# Reading changes to a ZapA minibinder

The target is cell division protein ZapA from Syntrophomonadaceae.

Target sequence: MDRKSSQNINKVAVEIFNQVYIVKGTENIEYIEMLAAYVDRRMRMIEQRNHSLSVTKVAVLTALNLADEMNKLQEDYDDLVKALEEEKRNRTV

Starting binder sequence: NRPSEEEIEALLRRVEELLRRLREVMATDPPEAIELIRELGEAGRIAVRGDDRRARKFVREISSIVKEKRRKGASEEVIEAFLDAVKGLR

This is the structural model for those sequences.
Amino acid sequence: MDRKSSQNINKVAVEIFNQVYIVKGTENIEYIEMLAAYVDRRMRMIEQRNHSLSVTKVAVLTALNLADEMNKLQEDYDDLVKALEEEKRNRTV
Amino acid sequence: NRPSEEEIEALLRRVEELLRRLREVMATDPPEAIELIRELGEAGRIAVRGDDRRARKFVREISSIVKEKRRKGASEEVIEAFLDAVKGLR
């Protein structure tokens, strides 16, 4: 089966912050829905903190927060792996 | 089928319990510690999928345990179990 011709190109309708989007791709539908629900929840958290923000500003601030969290997660992950690898090296056995 | 919010909350409660038990037995019962770490990795991976705030909290909890017990409290097998569980998150 040819990868291009047999790829499951999904078109998933998701609602984020009262807007409907059609997301296309090879990703699992359930995964796309999970991401959309998460982004929607994070956008509503930002809006709740400051009701005067435009939708565009809510989206941009949400994206910045997610990017920040992603970078901090990568740092914490790398630090943990490094600590475990150092501990492995320091054992005599 | 993806887990519901209720199922994710149940997994997070399980993760907290596994962390408490792990802190109790890690130095004194390596076989039980390894079993707990494997369960922790499985439950954690599902519970934090697609949520970097949860994933970060989970990673920080593991780091806390490793740092508290890094002296003479962990065998090589326990350390390998931690590496396996942590690498499964990515």

All structures and binding outcomes here are computational predictions, and none has been measured.

## Trial 1: binder aspartate 51 to valine, isoleucine 79 to glutamine

Which is predicted to bind more tightly, this variant or the starting design?

Result: The start, by far, so it remains the running best. Binder Asp51 forms a salt bridge with target Arg41, while Ile79 rests against target Leu84, Glu87, Lys88 and Arg91. The variant cannot be placed reliably, and either change could be responsible.

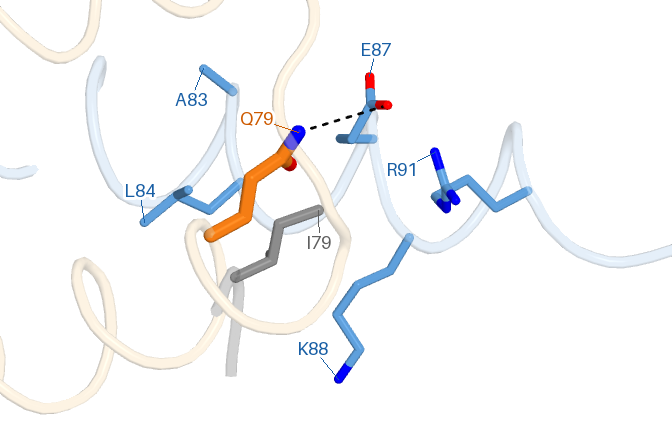
Isoleucine 79 to glutamine, with the old side chain gray, the new one orange, and target Leu84, Glu87, Lys88 and Arg91 blue. Dashes in these pictures mark polar contacts in a single prediction; some don't hold up in repeat predictions, and the text doesn't count them.

## Trial 2: binder arginine 56 to histidine

What is the expected effect on affinity?

Result: A large decrease. Arginine lies along target Lys72 and Leu73 and pairs with Asp76. Shorter, mostly neutral histidine probably cannot do both, though its placement is uncertain.

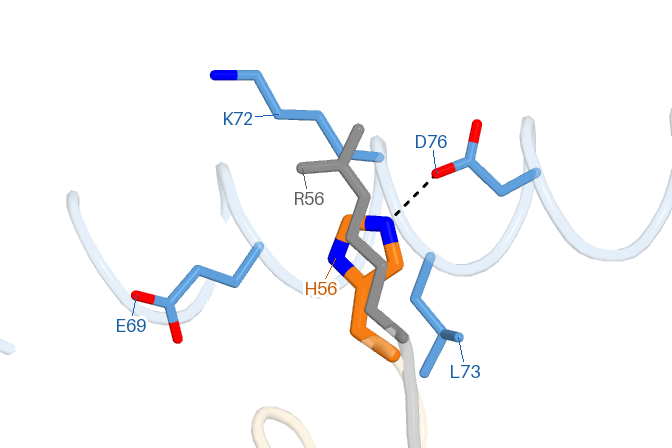
Arginine 56 to histidine, beside target Lys72, Leu73 and Asp76.

## Trial 3: binder arginine 2 to valine, glutamate 5 to aspartate, arginine 56 to isoleucine

Is predicted binding better, worse or the same?

Result: Far worse. Binder Val2 keeps target Met34 and adds Glu30, while position 5 has no lasting contact either way. Binder Ile56 touches target Glu69 and Leu73 but loses the Asp76 salt bridge, a plausible cause.

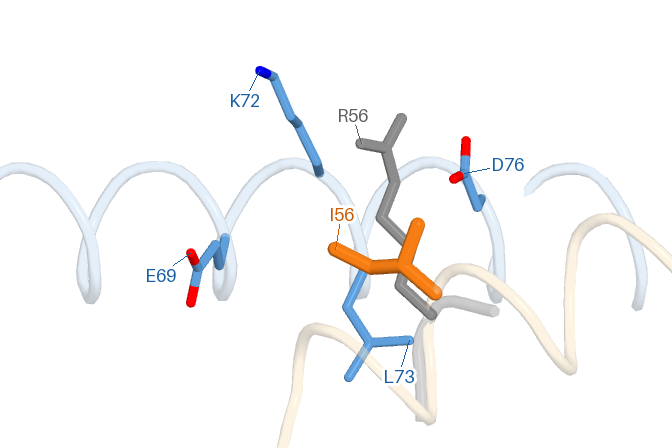
Arginine 56 to isoleucine, beside target Glu69, Leu73 and Asp76.

## Trial 4: binder arginine 56 to leucine, arginine 71 to alanine, phenylalanine 82 to isoleucine

Do these changes impair predicted binding?

Result: Yes, severely, leaving no dependable model of the complex. Leucine cannot pair with target Asp76, and removing binder Phe82 may loosen packing on target Leu84. Binder Arg71 has no regular contact to lose.

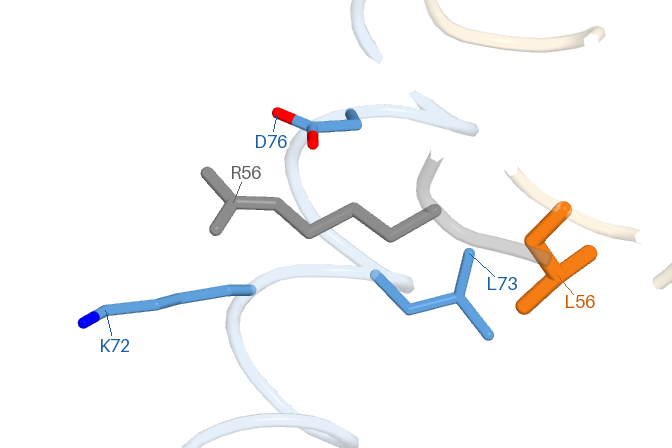
Arginine 56 to leucine, overlaid on the earlier pose beside target Lys72, Leu73 and Asp76.

## Trial 5: binder serine 63 to tryptophan

Which is modelled as binding more tightly, this variant or the running best?

Result: The running best, by far. Serine only grazes target Leu80. Tryptophan may be too bulky here, although the variant's structure is too uncertain to confirm crowding.

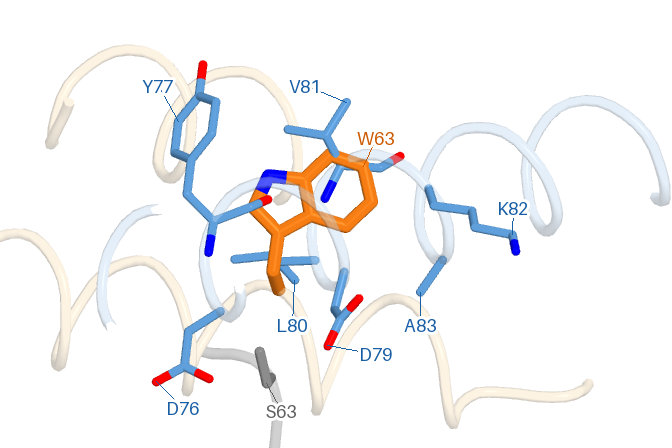
Serine 63 to tryptophan, overlaid on the earlier pose near target Asp76, Asp79, Leu80 and Ala83.

## Trial 6: binder arginine 2 to tyrosine, glutamate 80 to tryptophan, arginine 90 to methionine

How is affinity expected to shift?

Result: Sharply down. The original residues contact target Met34, Lys88 and Tyr77, respectively, the glutamate through a salt bridge. With no convincing arrangement for the variant, the loss cannot be traced to one change.

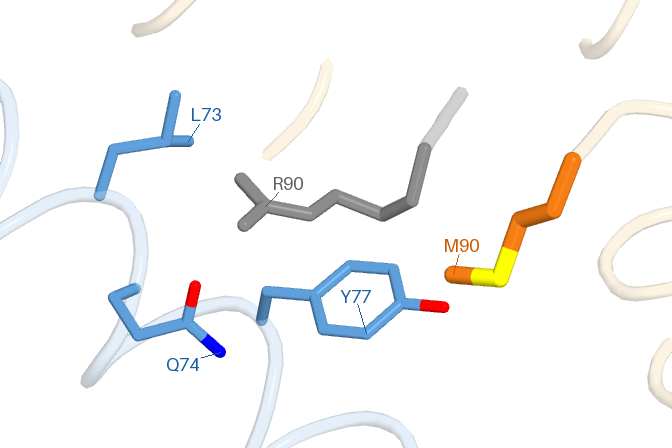
Arginine 90 to methionine, overlaid on the earlier pose near target Leu73, Gln74 and Tyr77.

## Trial 7: binder arginine 2 to valine

Is this variant predicted to bind better, worse or the same?

Result: Better, and it becomes the running best. Valine retains contact with target Met34 and adds Glu30, suggesting that a compact nonpolar group suits this patch. It also points to the other changes as the trouble in trial 3.

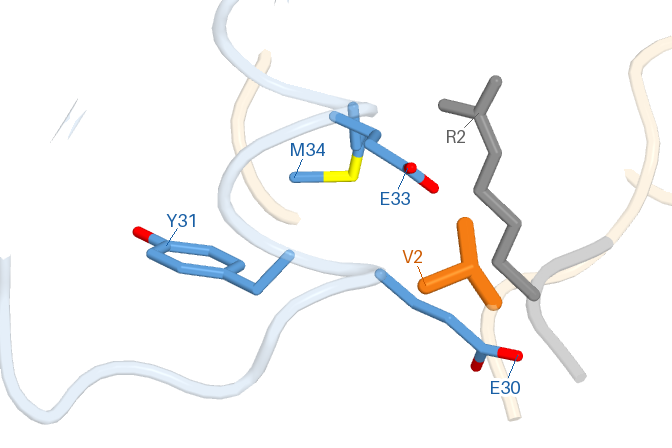
Arginine 2 to valine, beside target Glu30 and Met34.

## Trial 8: binder arginine 56 to glutamine, glutamate 76 to alanine

Does this pair weaken computed binding?

Result: Yes, greatly. Binder Gln56 only brushes target Lys72 and Leu73, without the bridge to Asp76. Binder Ala76 gains target Glu87, but contacts with target Lys88 and Gln74 disappear elsewhere. Losing the arginine is again the likely cost.

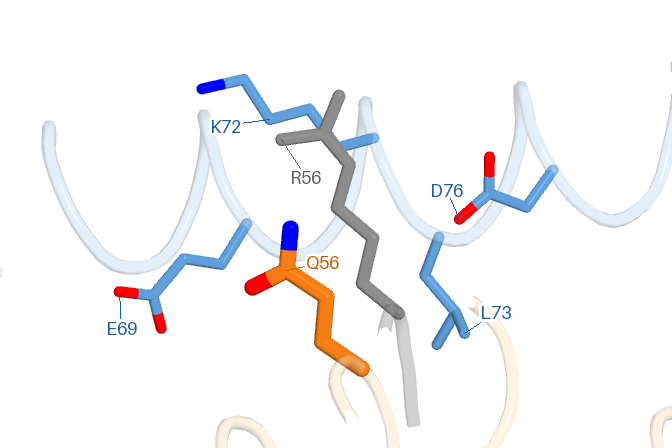
Arginine 56 to glutamine, beside target Lys72, Leu73 and Asp76.

## Trial 9: binder aspartate 51 to isoleucine, phenylalanine 82 to valine, valine 86 to phenylalanine

Which has the higher predicted affinity, this variant or the running best?

Result: The running best, by a wide margin. Its Asp51 hydrogen-bonds to target Tyr38, its Phe82 meets target Leu84, and its Val86 sits against target Tyr77 and Leu80. The variant's contacts are unresolved, leaving the cause open.

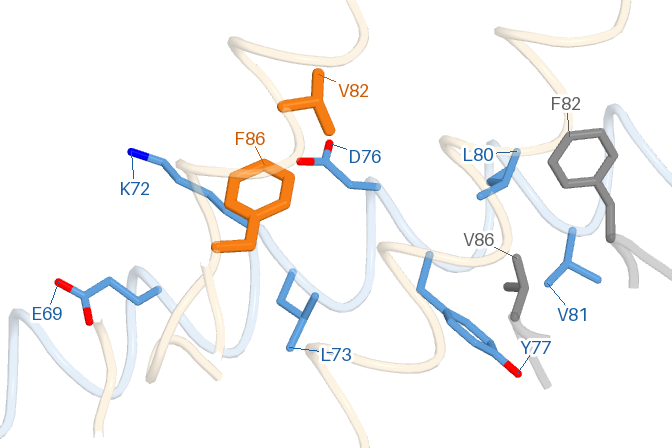
Valine 86 to phenylalanine and phenylalanine 82 to valine, overlaid on the earlier pose near target Tyr77 and Leu80.

## Trial 10: binder valine 86 to phenylalanine

What is the expected effect of this change alone?

Result: A large drop in affinity. Packing against target Tyr77 and Leu80 gives way to backbone hydrogen bonds with Tyr77, and contacts with target Tyr38, Glu69 and Asp76 are lost elsewhere. The larger ring probably displaces the binder.

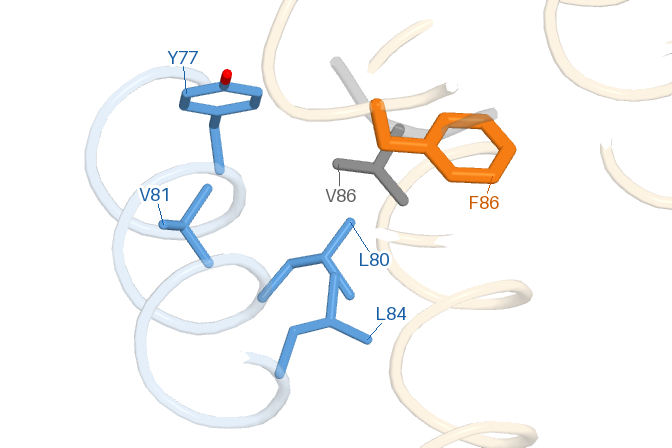
Valine 86 to phenylalanine, beside target Tyr77, Leu80, Val81 and Leu84.

## Trial 11: binder valine 59 to phenylalanine, isoleucine 62 to tryptophan, valine 66 to tyrosine

Is modelled binding better, worse or the same?

Result: Far worse. All three original residues, on the binder's third helix, touch target Leu80. Three aromatic replacements may overfill that space, though no trustworthy structure emerges to show it.

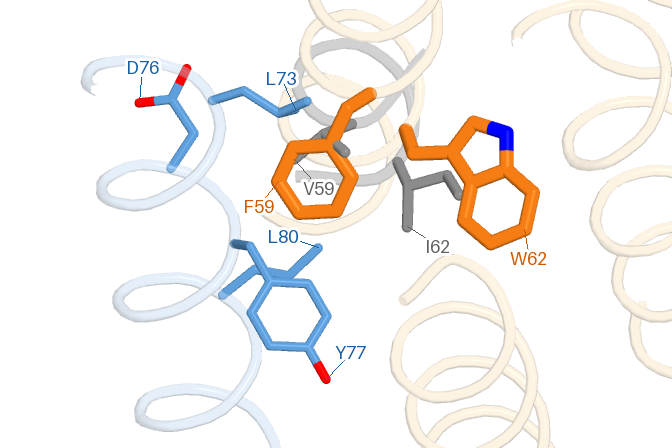
Valine 59 to phenylalanine and isoleucine 62 to tryptophan, near target Leu73, Asp76 and Leu80.

## Trial 12: binder aspartate 52 to isoleucine, glutamate 76 to valine

Do these changes impair predicted binding?

Result: No, they improve it, and both join the running best. Binder Ile52 stays against target Glu69, lets go of Leu73 and gains a backbone hydrogen bond to Tyr38. Binder Val76 meets target Arg91, where glutamate had no stable partner, and binder Arg70 now pairs with target Glu87. Removing a negative charge beside target Glu69 may help, but neither change is tested alone.

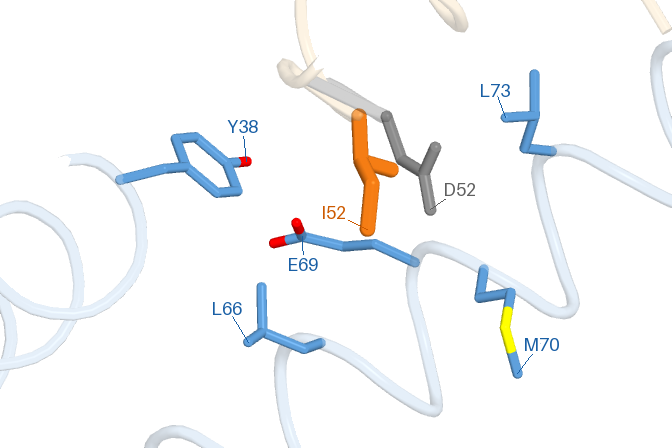
Aspartate 52 to isoleucine, beside target Tyr38, Glu69 and Leu73.

## Trial 13: binder lysine 69 to methionine, phenylalanine 82 to leucine

Which is predicted to bind more tightly, this variant or the running best?

Result: Neither; they look about equivalent, so the running best stands. Binder Met69 gains a backbone hydrogen bond to target Arg91, and Leu82 preserves contact with target Leu84. Packing lost elsewhere on target Leu80 and Leu84 may offset any gain.

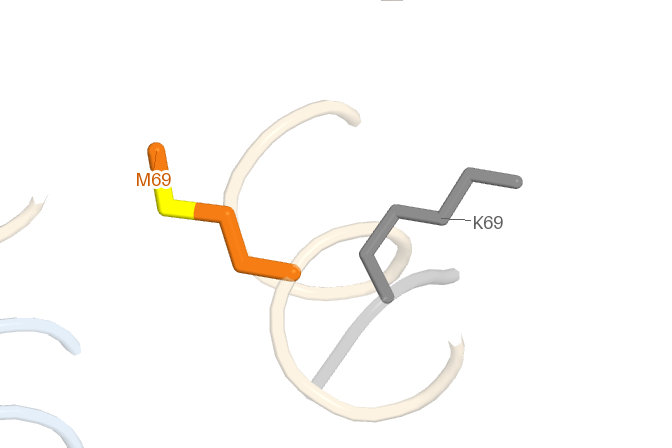
Lysine 69 to methionine, with no target residue near enough to draw.

## Trial 14: binder isoleucine 52 to valine, arginine 53 to methionine, valine 76 to methionine

What happens to the expected affinity?

Result: It decreases. Binder Val52 adds packing but loses the backbone bond to target Tyr38. Binder Met53 touches target Arg42 and Met45, removing a like-charge pairing with Arg42 but also the salt bridge to Glu69. Binder Met76 adds target Lys88 and Thr92. The lost interactions may outweigh the new packing.

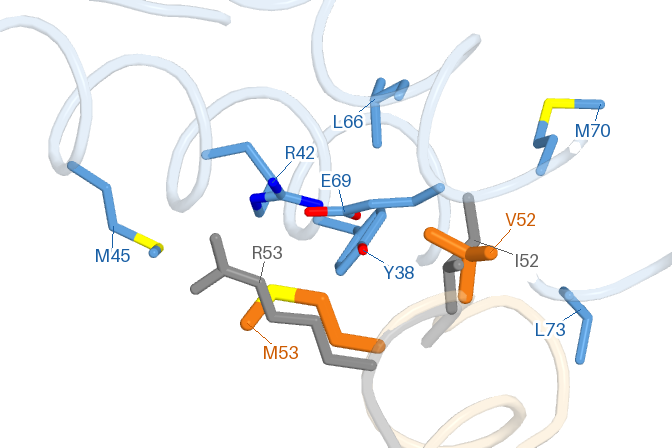
Isoleucine 52 to valine and arginine 53 to methionine, near target Tyr38, Arg42, Met45 and Glu69.

## Trial 15: binder aspartate 51 to leucine, arginine 53 to aspartate, arginine 56 to serine

Is computed binding better, worse or the same?

Result: Far worse. Salt bridges to target Arg41, Glu69 and Asp76 all vanish. Binder Leu51 still touches target Tyr38 and binder Asp53 hydrogen-bonds to it, apparently too little compensation, while Ser56 scarcely reaches target Leu73.

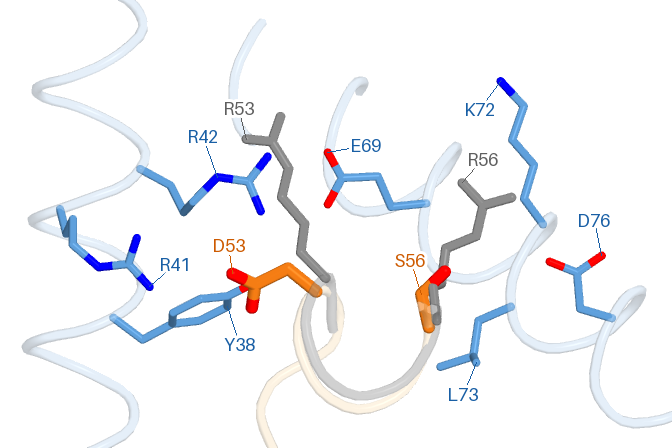
Arginine 53 to aspartate and arginine 56 to serine, near target Tyr38, Glu69, Leu73 and Asp76.

## Trial 16: binder isoleucine 62 to leucine, lysine 69 to methionine, lysine 87 to leucine

Does this combination weaken predicted binding?

Result: No, it strengthens it, and all three join the running best. Binder Leu62 keeps target Leu80, and Met69 again makes a backbone bond to target Arg91. Binder Leu87 trades a salt bridge with target Glu85 for packing on Val81. That nonpolar match may contribute, but the changes share the credit.

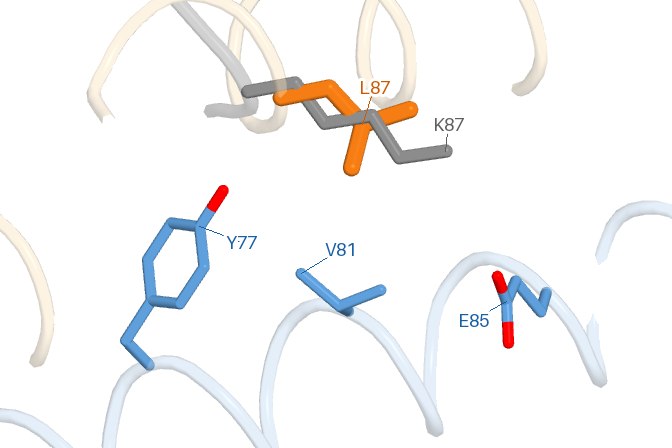
Lysine 87 to leucine, beside target Tyr77, Val81 and Glu85.

## Trial 17: binder leucine 62 to histidine

Which is expected to bind more tightly, this variant or the running best?

Result: The running best, by far. Leucine rests on target Leu80, whereas histidine holds no consistent contact. A polar ring seems a poor partner for that hydrophobic side chain.

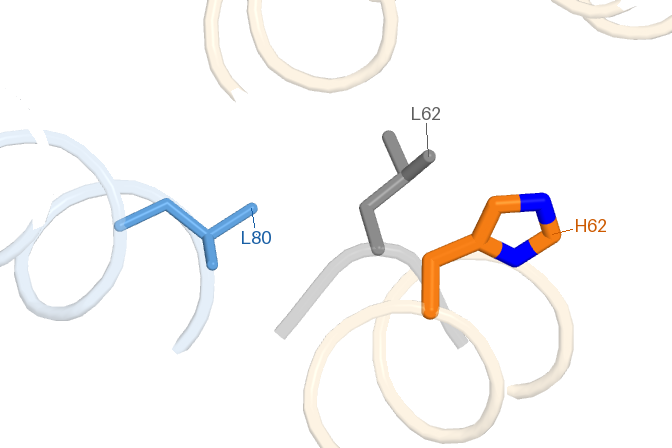
Leucine 62 to histidine, beside target Leu80.

## Trial 18: binder isoleucine 52 to valine, leucine 62 to arginine, isoleucine 79 to alanine

What is the expected shift in affinity?

Result: A decrease. Binder Val52 keeps the backbone bond to target Tyr38, and Arg62 still touches target Leu80, perhaps through its hydrocarbon stem. Binder Ala79 loses isoleucine's packing on target Glu87, Lys88 and Arg91, a plausible but unisolated cause.

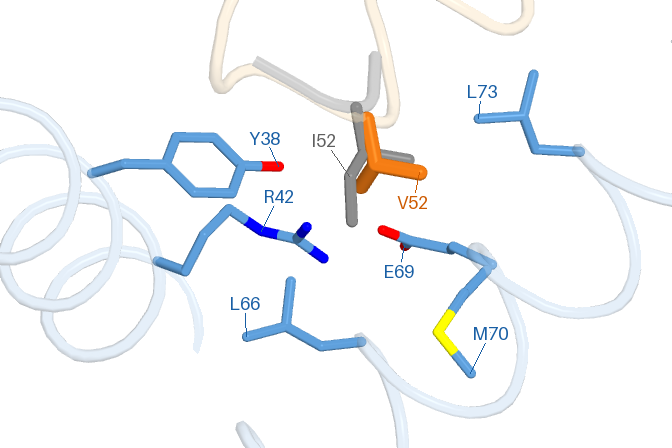
Isoleucine 52 to valine, beside target Tyr38, Glu69 and Leu73.

## Trial 19: binder valine 86 to phenylalanine

On the present running best, is predicted binding better, worse or the same?

Result: Far worse. Valine nestles among target Tyr77, Leu80 and Leu84, while phenylalanine merely skims Leu84. As in trial 10, the site appears too small for the ring.

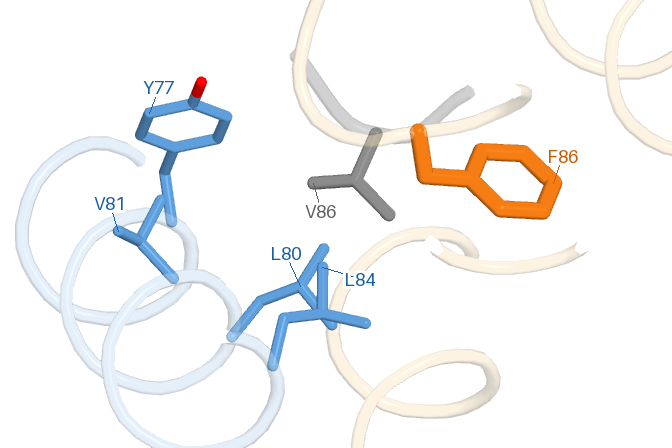
Valine 86 to phenylalanine, beside target Tyr77, Leu80 and Leu84.

## The overall best design

The design from trial 16 is predicted to bind far better than the start. It carries Val2 from trial 7, Ile52 and Val76 from trial 12, and Leu62, Met69 and Leu87 from trial 16.

Final binder sequence: NVPSEEEIEALLRRVEELLRRLREVMATDPPEAIELIRELGEAGRIAVRGDIRRARKFVRELSSIVKEMRRKGASVEVIEAFLDAVLGLR

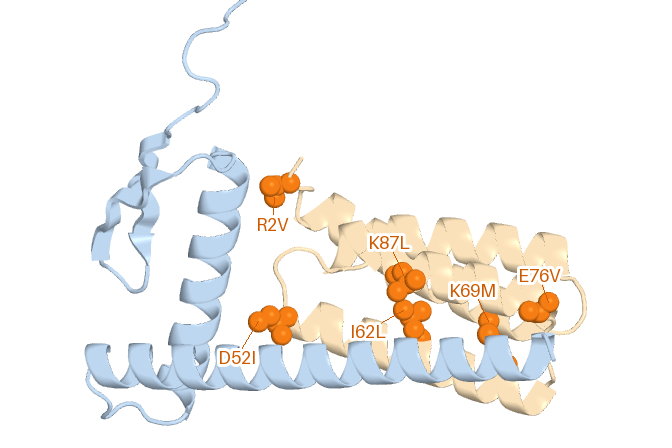
The final complex, with the target pale blue, the binder pale orange, and side chains that differ from the start as orange spheres.

## What ZapA wants from a binder

The predictions favor closely fitting nonpolar side chains along target Leu73, Tyr77, Leu80, Val81 and Leu84, supplied by binder Val59, Leu62, Val66, Phe82, Leu83, Val86 and Leu87. Single changes most clearly support a small side chain at binder position 86 and an aliphatic one at 62. Farther out, they favor binder Val2 against target Met34, while grouped changes support binder Val76 and Ile79 against target Arg91, and uncharged Ile52 beside target Glu69.

The predictions also favor keeping binder Arg53, paired with target Glu69, and especially binder Arg56. Every variant lacking Arg56 fares far worse. Its bridge to target Asp76 is not evident in the final model, so its long reach across target Lys72 and Leu73 may matter alongside its charge.

In the binder, the predictions argue against tryptophan at 63, phenylalanine at 86, histidine at 62, aromatic residues at 59, 62 and 66 together, and removing several salt bridges at once.